The target was a SigE family RNA polymerase sigma factor: MPVPRRTDRGGTGPGGTEPGALGRDGAGDGFEDFARASQRRLYRTAYLLCGDPESARDLTQTTLAKVFQHWRRVSAADRPEAYARTVLTRTYLAERRRRLRDLLAHTPIDVPRAAVGPELTVTLLAALARLPPRARAMVVLRYWEDLSVESVAGLLGCSESTVKSQCSRSLARLREQLGPAHVYTTQS

The starting binder was a nanobody: EVQLVESGGGLVQPGGSLRLSCAASGRGFEFLTLAWYRQAPGKGRELVAGITTRGRTKYADSVKGRFTISRDNAKNTLYLQMNSLRPEDTAVYYCAAGNALQIGDPYSNPSKYQYWGQGTLVTVSS

Co-folded model of the target and the binder:
Amino acid sequence: MPVPRRTDRGGTGPGGTEPGALGRDGAGDGFEDFARASQRRLYRTAYLLCGDPESARDLTQTTLAKVFQHWRRVSAADRPEAYARTVLTRTYLAERRRRLRDLLAHTPIDVPRAAVGPELTVTLLAALARLPPRARAMVVLRYWEDLSVESVAGLLGCSESTVKSQCSRSLARLREQLGPAHVYTTQS
Amino acid sequence: EVQLVESGGGLVQPGGSLRLSCAASGRGFEFLTLAWYRQAPGKGRELVAGITTRGRTKYADSVKGRFTISRDNAKNTLYLQMNSLRPEDTAVYYCAAGNALQIGDPYSNPSKYQYWGQGTLVTVSS
């Protein structure tokens, strides 16, 4: 049970017997509101990265569990959404790196398959699945999450120049695979 | 897959105001980068304003301070509030949308937008 405005609990109130007792709600204060407000967007980001509903749910759950474990620190920093986004992205990339190592070290029988949900077009998820995981993360962070080049570079531990060039190449690939913009009928 | 229908155009005196709306049908509105373009007679389409999936906005210099773009994801609707209208704002206004992951910056070339409405005419004259 955390403290409301408790000051000093050095066991006893010598000077300034301020009731620093922990009278407030516990460490989970505000986490449920955060999770409810964030879960849908986190899942959408996870879905764009993972390409299938089950992996996206697992990634989202892992992300929220890490936010919960560190909630006191995370909420004090005033940007729990940014923390969650960082955790989600880094967890995704770490899992993809493990899969690559497993393939190189062993020849596992693995059938990776991107699944398309009804909220996204089949062609978009298929096109994203053809990008390497790191490039996919850069594009999703830059243009779905609308992060600056600087923020993406910091999150991924690379240069801004790398982010700019990889995003440019990845957008070009996505446009090639998805085709040119359609012209809607003006009036027939 | 997305259909866009504009409304709110009309005739207005200089200095007046109009609010344009663009209703989107279909799914996935929240994944779209959205924009307003306009086309005056004899000219190409030019960007008026764009808005990202997270609500960050960009404006053409000619409308900055007078026009406000906004989106309501719950209603699948894009808006353009147009204040202090001038005769040079006379044009057909088009709603445009595309997957944020294809378009990139909302100031992209109009050929990168996948979906377009039919347009609504705004006439500013005395």

The site was largely helical. Binder Leu101, in CDR3, sat in a hydrophobic pocket formed by target Leu48, Leu124, Leu128, Val139, Val140, Tyr143 and Trp144. Around it lay charged target residues, with Arg44 facing CDR1, Asp146 facing CDR2 and Arg175 facing CDR3. Numbering is sequential along each chain and follows no antibody scheme.

None of these binders was made or assayed; all structures and binding effects were computed. Each step was compared with the best design so far, called the reference.

The first step introduced Y107R in CDR3, and the complex was predicted to be less stable. Binder Tyr107 had no consistent partner on the target, and the variant could not be placed reliably, so the contacts did not explain the loss. Tyrosine was retained.

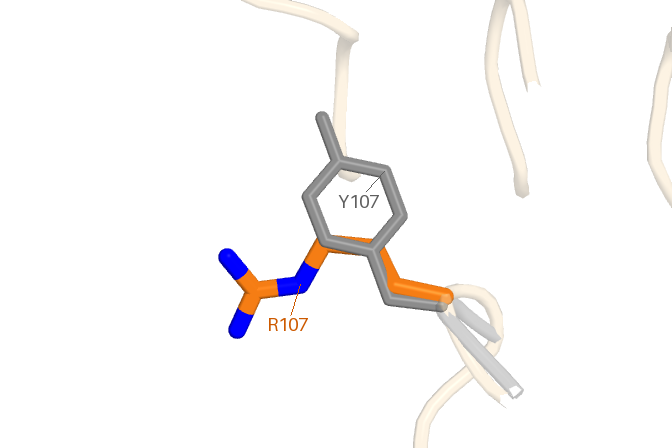
Y107R is overlaid on the earlier pose, with the old side chain gray and the new one orange; target residues, blue in close-ups, are too distant to appear. Each close-up shows one of several predicted models, with close polar atoms joined by dashes; the description keeps to bonds found in a majority of the models.

When L101Y was made, predicted recognition of the target deteriorated. Leucine had occupied the hydrophobic pocket, whereas the tyrosine variant had no well-defined binding position. The larger ring, or the cost of burying its hydroxyl, may have been responsible. The reference stood.

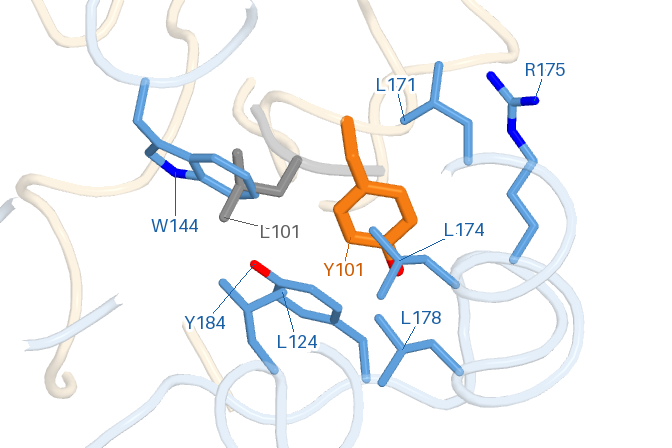
L101Y is shown with target Leu124, Trp144, Leu171, Leu174, Arg175, Leu178 and Tyr184.

Once the binder took on L101V, its modelled engagement was severely impaired, and the replacement was discarded. No dependable pose replaced the leucine's packing. Valine is also hydrophobic, but being shorter and branched near the backbone, it probably could not fill the pocket.

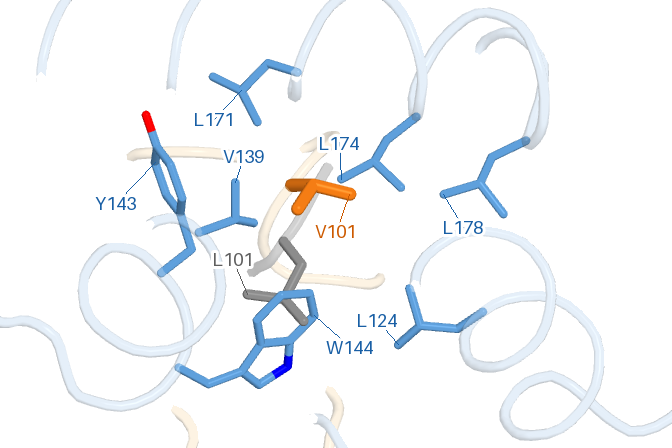
L101V is shown with target Leu124, Val139, Tyr143, Trp144, Leu171, Leu174 and Leu178.

Adding I103L to CDR3 made essentially no difference to predicted binding. Binder Ile103 had hydrogen-bonded to target Arg175 through its backbone, while leucine only grazed that residue. The side chain's branching apparently mattered little, and isoleucine stayed.

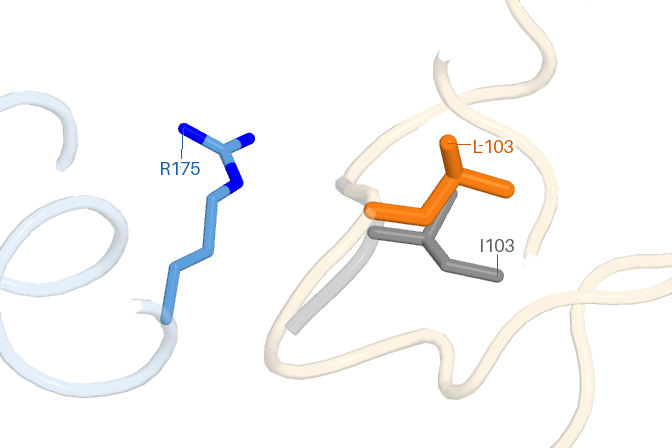
I103L is shown beside target Arg175.

With Q114D, also in CDR3, the computed association deteriorated sharply. Binder Gln114 had only brushed target Tyr184, yet the aspartate variant could not be positioned with confidence. The new negative charge may have been unfavorable, but so faint a contact did not account for the size of the loss. Glutamine was kept.

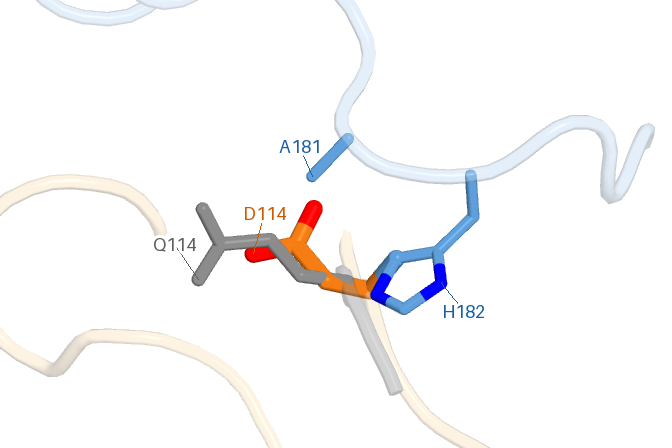
Q114D is shown with target Ala181 and His182.

The predicted affinity of the L101F variant came out ahead, making it the new reference. Phenylalanine met the same pocket residues as leucine. In CDR1, Arg27 gained a salt bridge to target Glu119, while binder Glu30 and Phe31 gained packing against target Trp144 and Leu124, respectively. The larger nonpolar side chain probably filled the pocket more fully, which suggested that tyrosine's difficulty had been its hydroxyl.

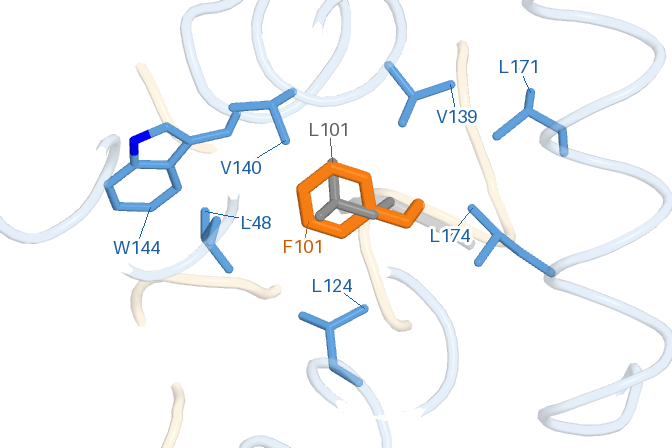
L101F is shown with target Leu48, Leu124, Val139, Val140, Trp144, Leu171 and Leu174.

When this reference acquired Y107R, the complex was predicted to be about as stable as before. Neither residue held a lasting contact with the target, and the replacement was not adopted. Its earlier penalty had vanished, perhaps because binder Phe101 anchored the complex more securely.

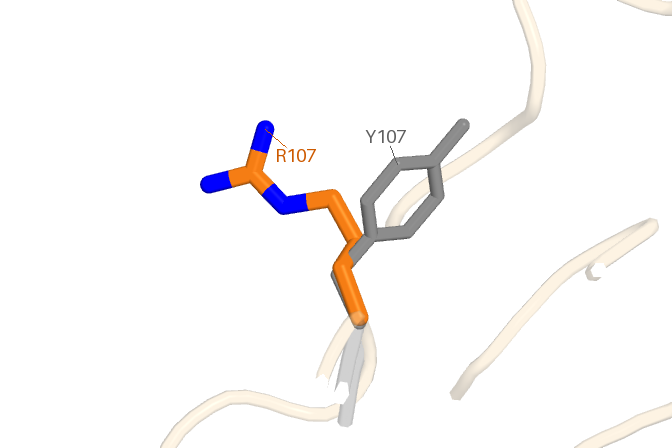
Y107R is shown with no target residue near enough to draw.

When F101D was made, predicted recognition continued roughly unaltered. The binder, however, adopted a different pose, in which aspartate kept none of the ring's pocket contacts and formed no steady ones of its own. Burying a carboxylate is costly, so the tie probably reflected another way of docking and did not show that the pocket accepted charge. Phenylalanine remained.

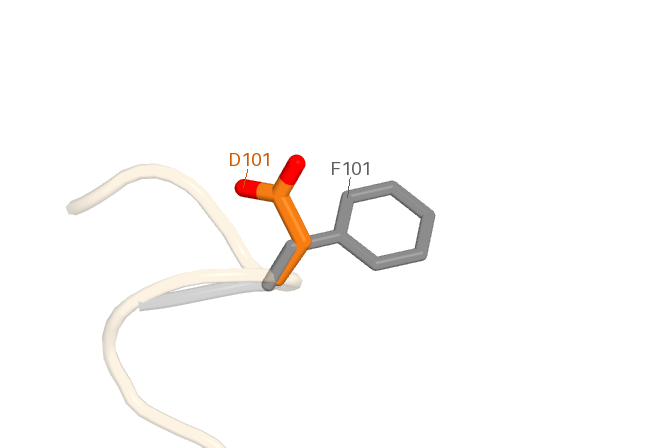
F101D is shown with the old binder laid onto the new pose and no target residue within drawing range.

Once the binder took on L32Y in CDR1, its modelled engagement was enhanced, and the replacement was carried forward. Both leucine and tyrosine rested against target Leu120. No new partner explained the gain, although the flat ring may have covered that leucine more broadly.

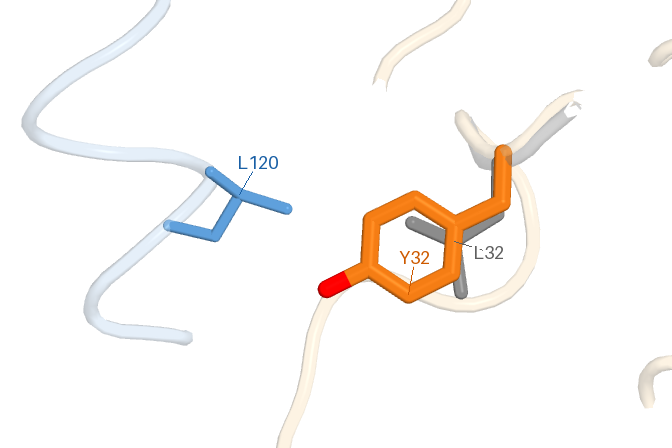
L32Y is shown beside target Leu120.

Adding F31A at the neighboring position weakened predicted binding. Binder Phe31 had packed against target Leu48, Leu124 and Trp144; alanine reached only Trp144. The pose shifted, and binder Tyr32 lost target Leu120, although binder Phe101 gained target Leu174. The ring at position 31 seemed to help seat CDR1, and it was retained.

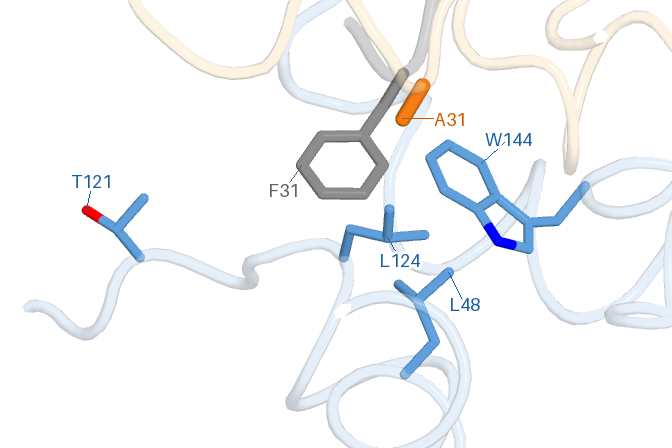
F31A is shown with target Leu48, Thr121, Leu124 and Trp144.

With F31H, the computed association deteriorated greatly, leaving the reference unchanged. Histidine likewise kept only target Trp144, and binder Tyr32 and Phe101 changed contacts as in the previous step. In addition, binder Glu30 lost its salt bridge to target Arg44 and its packing against Trp144, while binder Arg54 approached the like-charged target Arg85. A polar ring was apparently a poor substitute beside the target's leucines.

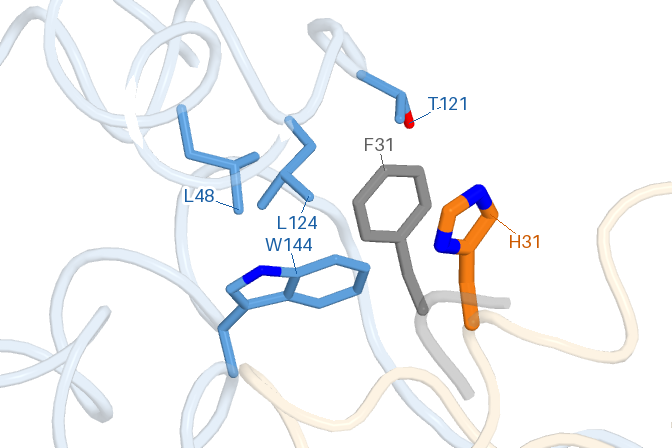
F31H is shown with target Leu48, Thr121, Leu124 and Trp144.

The predicted affinity of the Q102I/P106G variant exceeded that of the reference, and both CDR3 replacements were carried forward. Isoleucine preserved glutamine's backbone hydrogen bond to target Arg175 and its packing against Arg175 and Leu178, but gave up a hydrogen bond to the target's Gly179 backbone. Neither proline nor glycine at 106 touched the target consistently.

Elsewhere, binder Asp105 gained a salt bridge to target Arg142 and a hydrogen bond to Tyr143, binder Phe101 reached target Leu174, and binder Gln114 left target Ala181. Isoleucine may have suited the nonpolar surface, and glycine may have let the loop settle, but neither was tried alone, so the credit could not be divided.

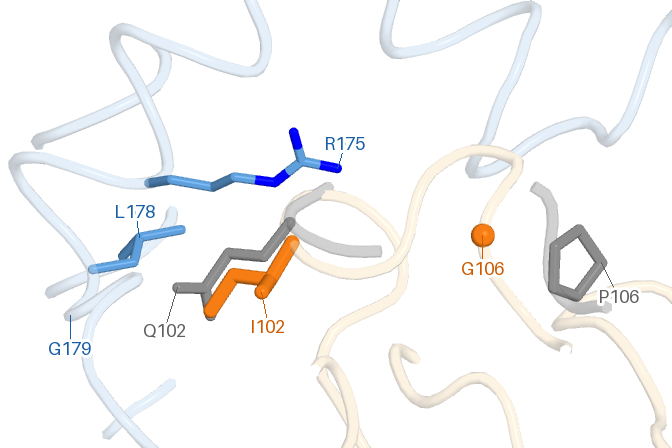
The Q102I/P106G variant is shown with target Arg175, Leu178 and Gly179.

When the binder acquired R56Y/N99R, the complex was predicted to be far less stable, and the pair was rejected. In CDR2, Arg56 had formed a salt bridge with target Asp146; in CDR3, Asn99 had lightly touched target Leu120, Leu124 and Leu178. The variant had no reliable pose. Removing the ion pair, crowding a charge against leucines, or both could have been responsible.

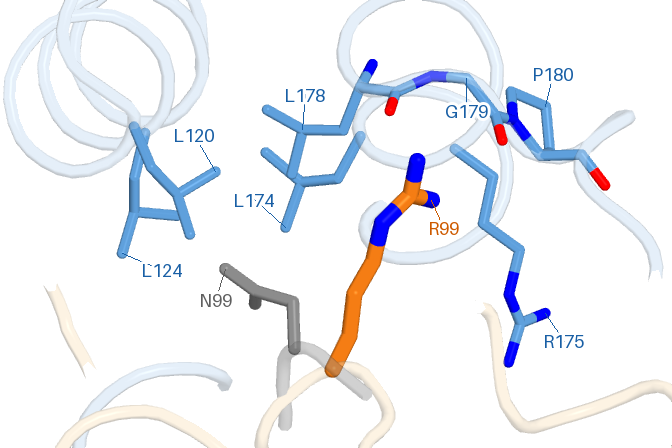
N99R is overlaid on the earlier pose, with target Leu120, Leu124, Leu174, Arg175 and Leu178 among the residues drawn.

When R56S/D105K was made, predicted recognition fell steeply. Serine reduced the salt bridge with target Asp146 to a hydrogen bond. Lysine paired with Asp146 and lay against target Tyr143, but it forfeited aspartate's bonds and put positive charge beside target Arg142. Binder Arg54 gained a salt bridge to target Glu145 while nearing Arg85, and binder Arg45 and Thr53 lost contacts with target Tyr184 and Tyr143, respectively. The new ion pairs seemingly could not compensate, and neither replacement was kept.

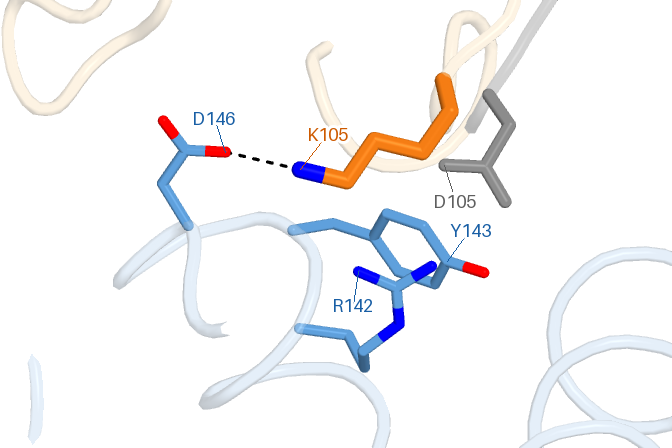
D105K is shown with target Arg142, Tyr143 and Asp146.

Once the binder took on E30S/I102E, its modelled engagement was greatly impaired. Serine offered target Arg44 only a hydrogen bond in place of a salt bridge, and no longer reached target Trp144. Glutamate at 102 kept the contacts with target Arg175 but lost Leu178. Binder Arg54 exchanged packing against target Trp144 for salt bridges to Glu81 and Glu145, close to Arg85, while binder Thr53 and Pro110 also lost contacts. Either replacement could have caused the decline, and both were dropped.

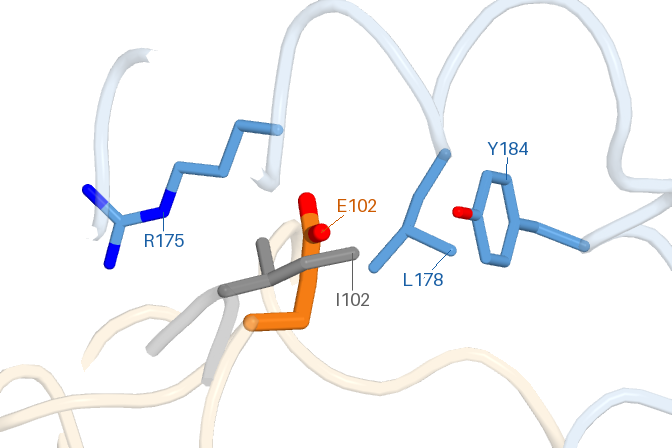
I102E is shown with target Arg175, Leu178 and Tyr184.

The best design carried L32Y/L101F/Q102I/P106G, had a confidently modelled interface, and was predicted to bind far better than the starting nanobody: EVQLVESGGGLVQPGGSLRLSCAASGRGFEFYTLAWYRQAPGKGRELVAGITTRGRTKYADSVKGRFTISRDNAKNTLYLQMNSLRPEDTAVYYCAAGNAFIIGDGYSNPSKYQYWGQGTLVTVSS

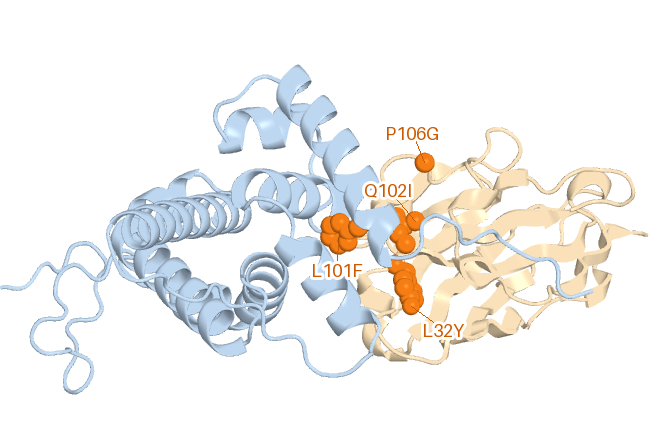
The final complex is shown with the target pale blue, the binder pale orange and the side chains that differ from the start as orange spheres.

Overall, the predictions favored a hydrophobic center with matched charges around it. The center was best served by phenylalanine at binder position 101 in the pocket, phenylalanine at 31 against target Leu48, Leu124 and Trp144, and tyrosine at 32 over target Leu120. Isoleucine at 102 and glycine at 106 were favored as a pair. At the rim, the predictions favored keeping binder Glu30, Arg56 and Asp105 opposite target Arg44, Asp146 and Arg142, respectively, although that evidence came from paired replacements.

They disfavored valine or tyrosine at binder position 101, where aspartate held even only in a different pose. They also weighed against small or polar residues at 31, aspartate at 114, and combinations that disturbed the rim's salt bridges while reversing the charge at 105 or placing one beside the target's leucines at 99 or 102.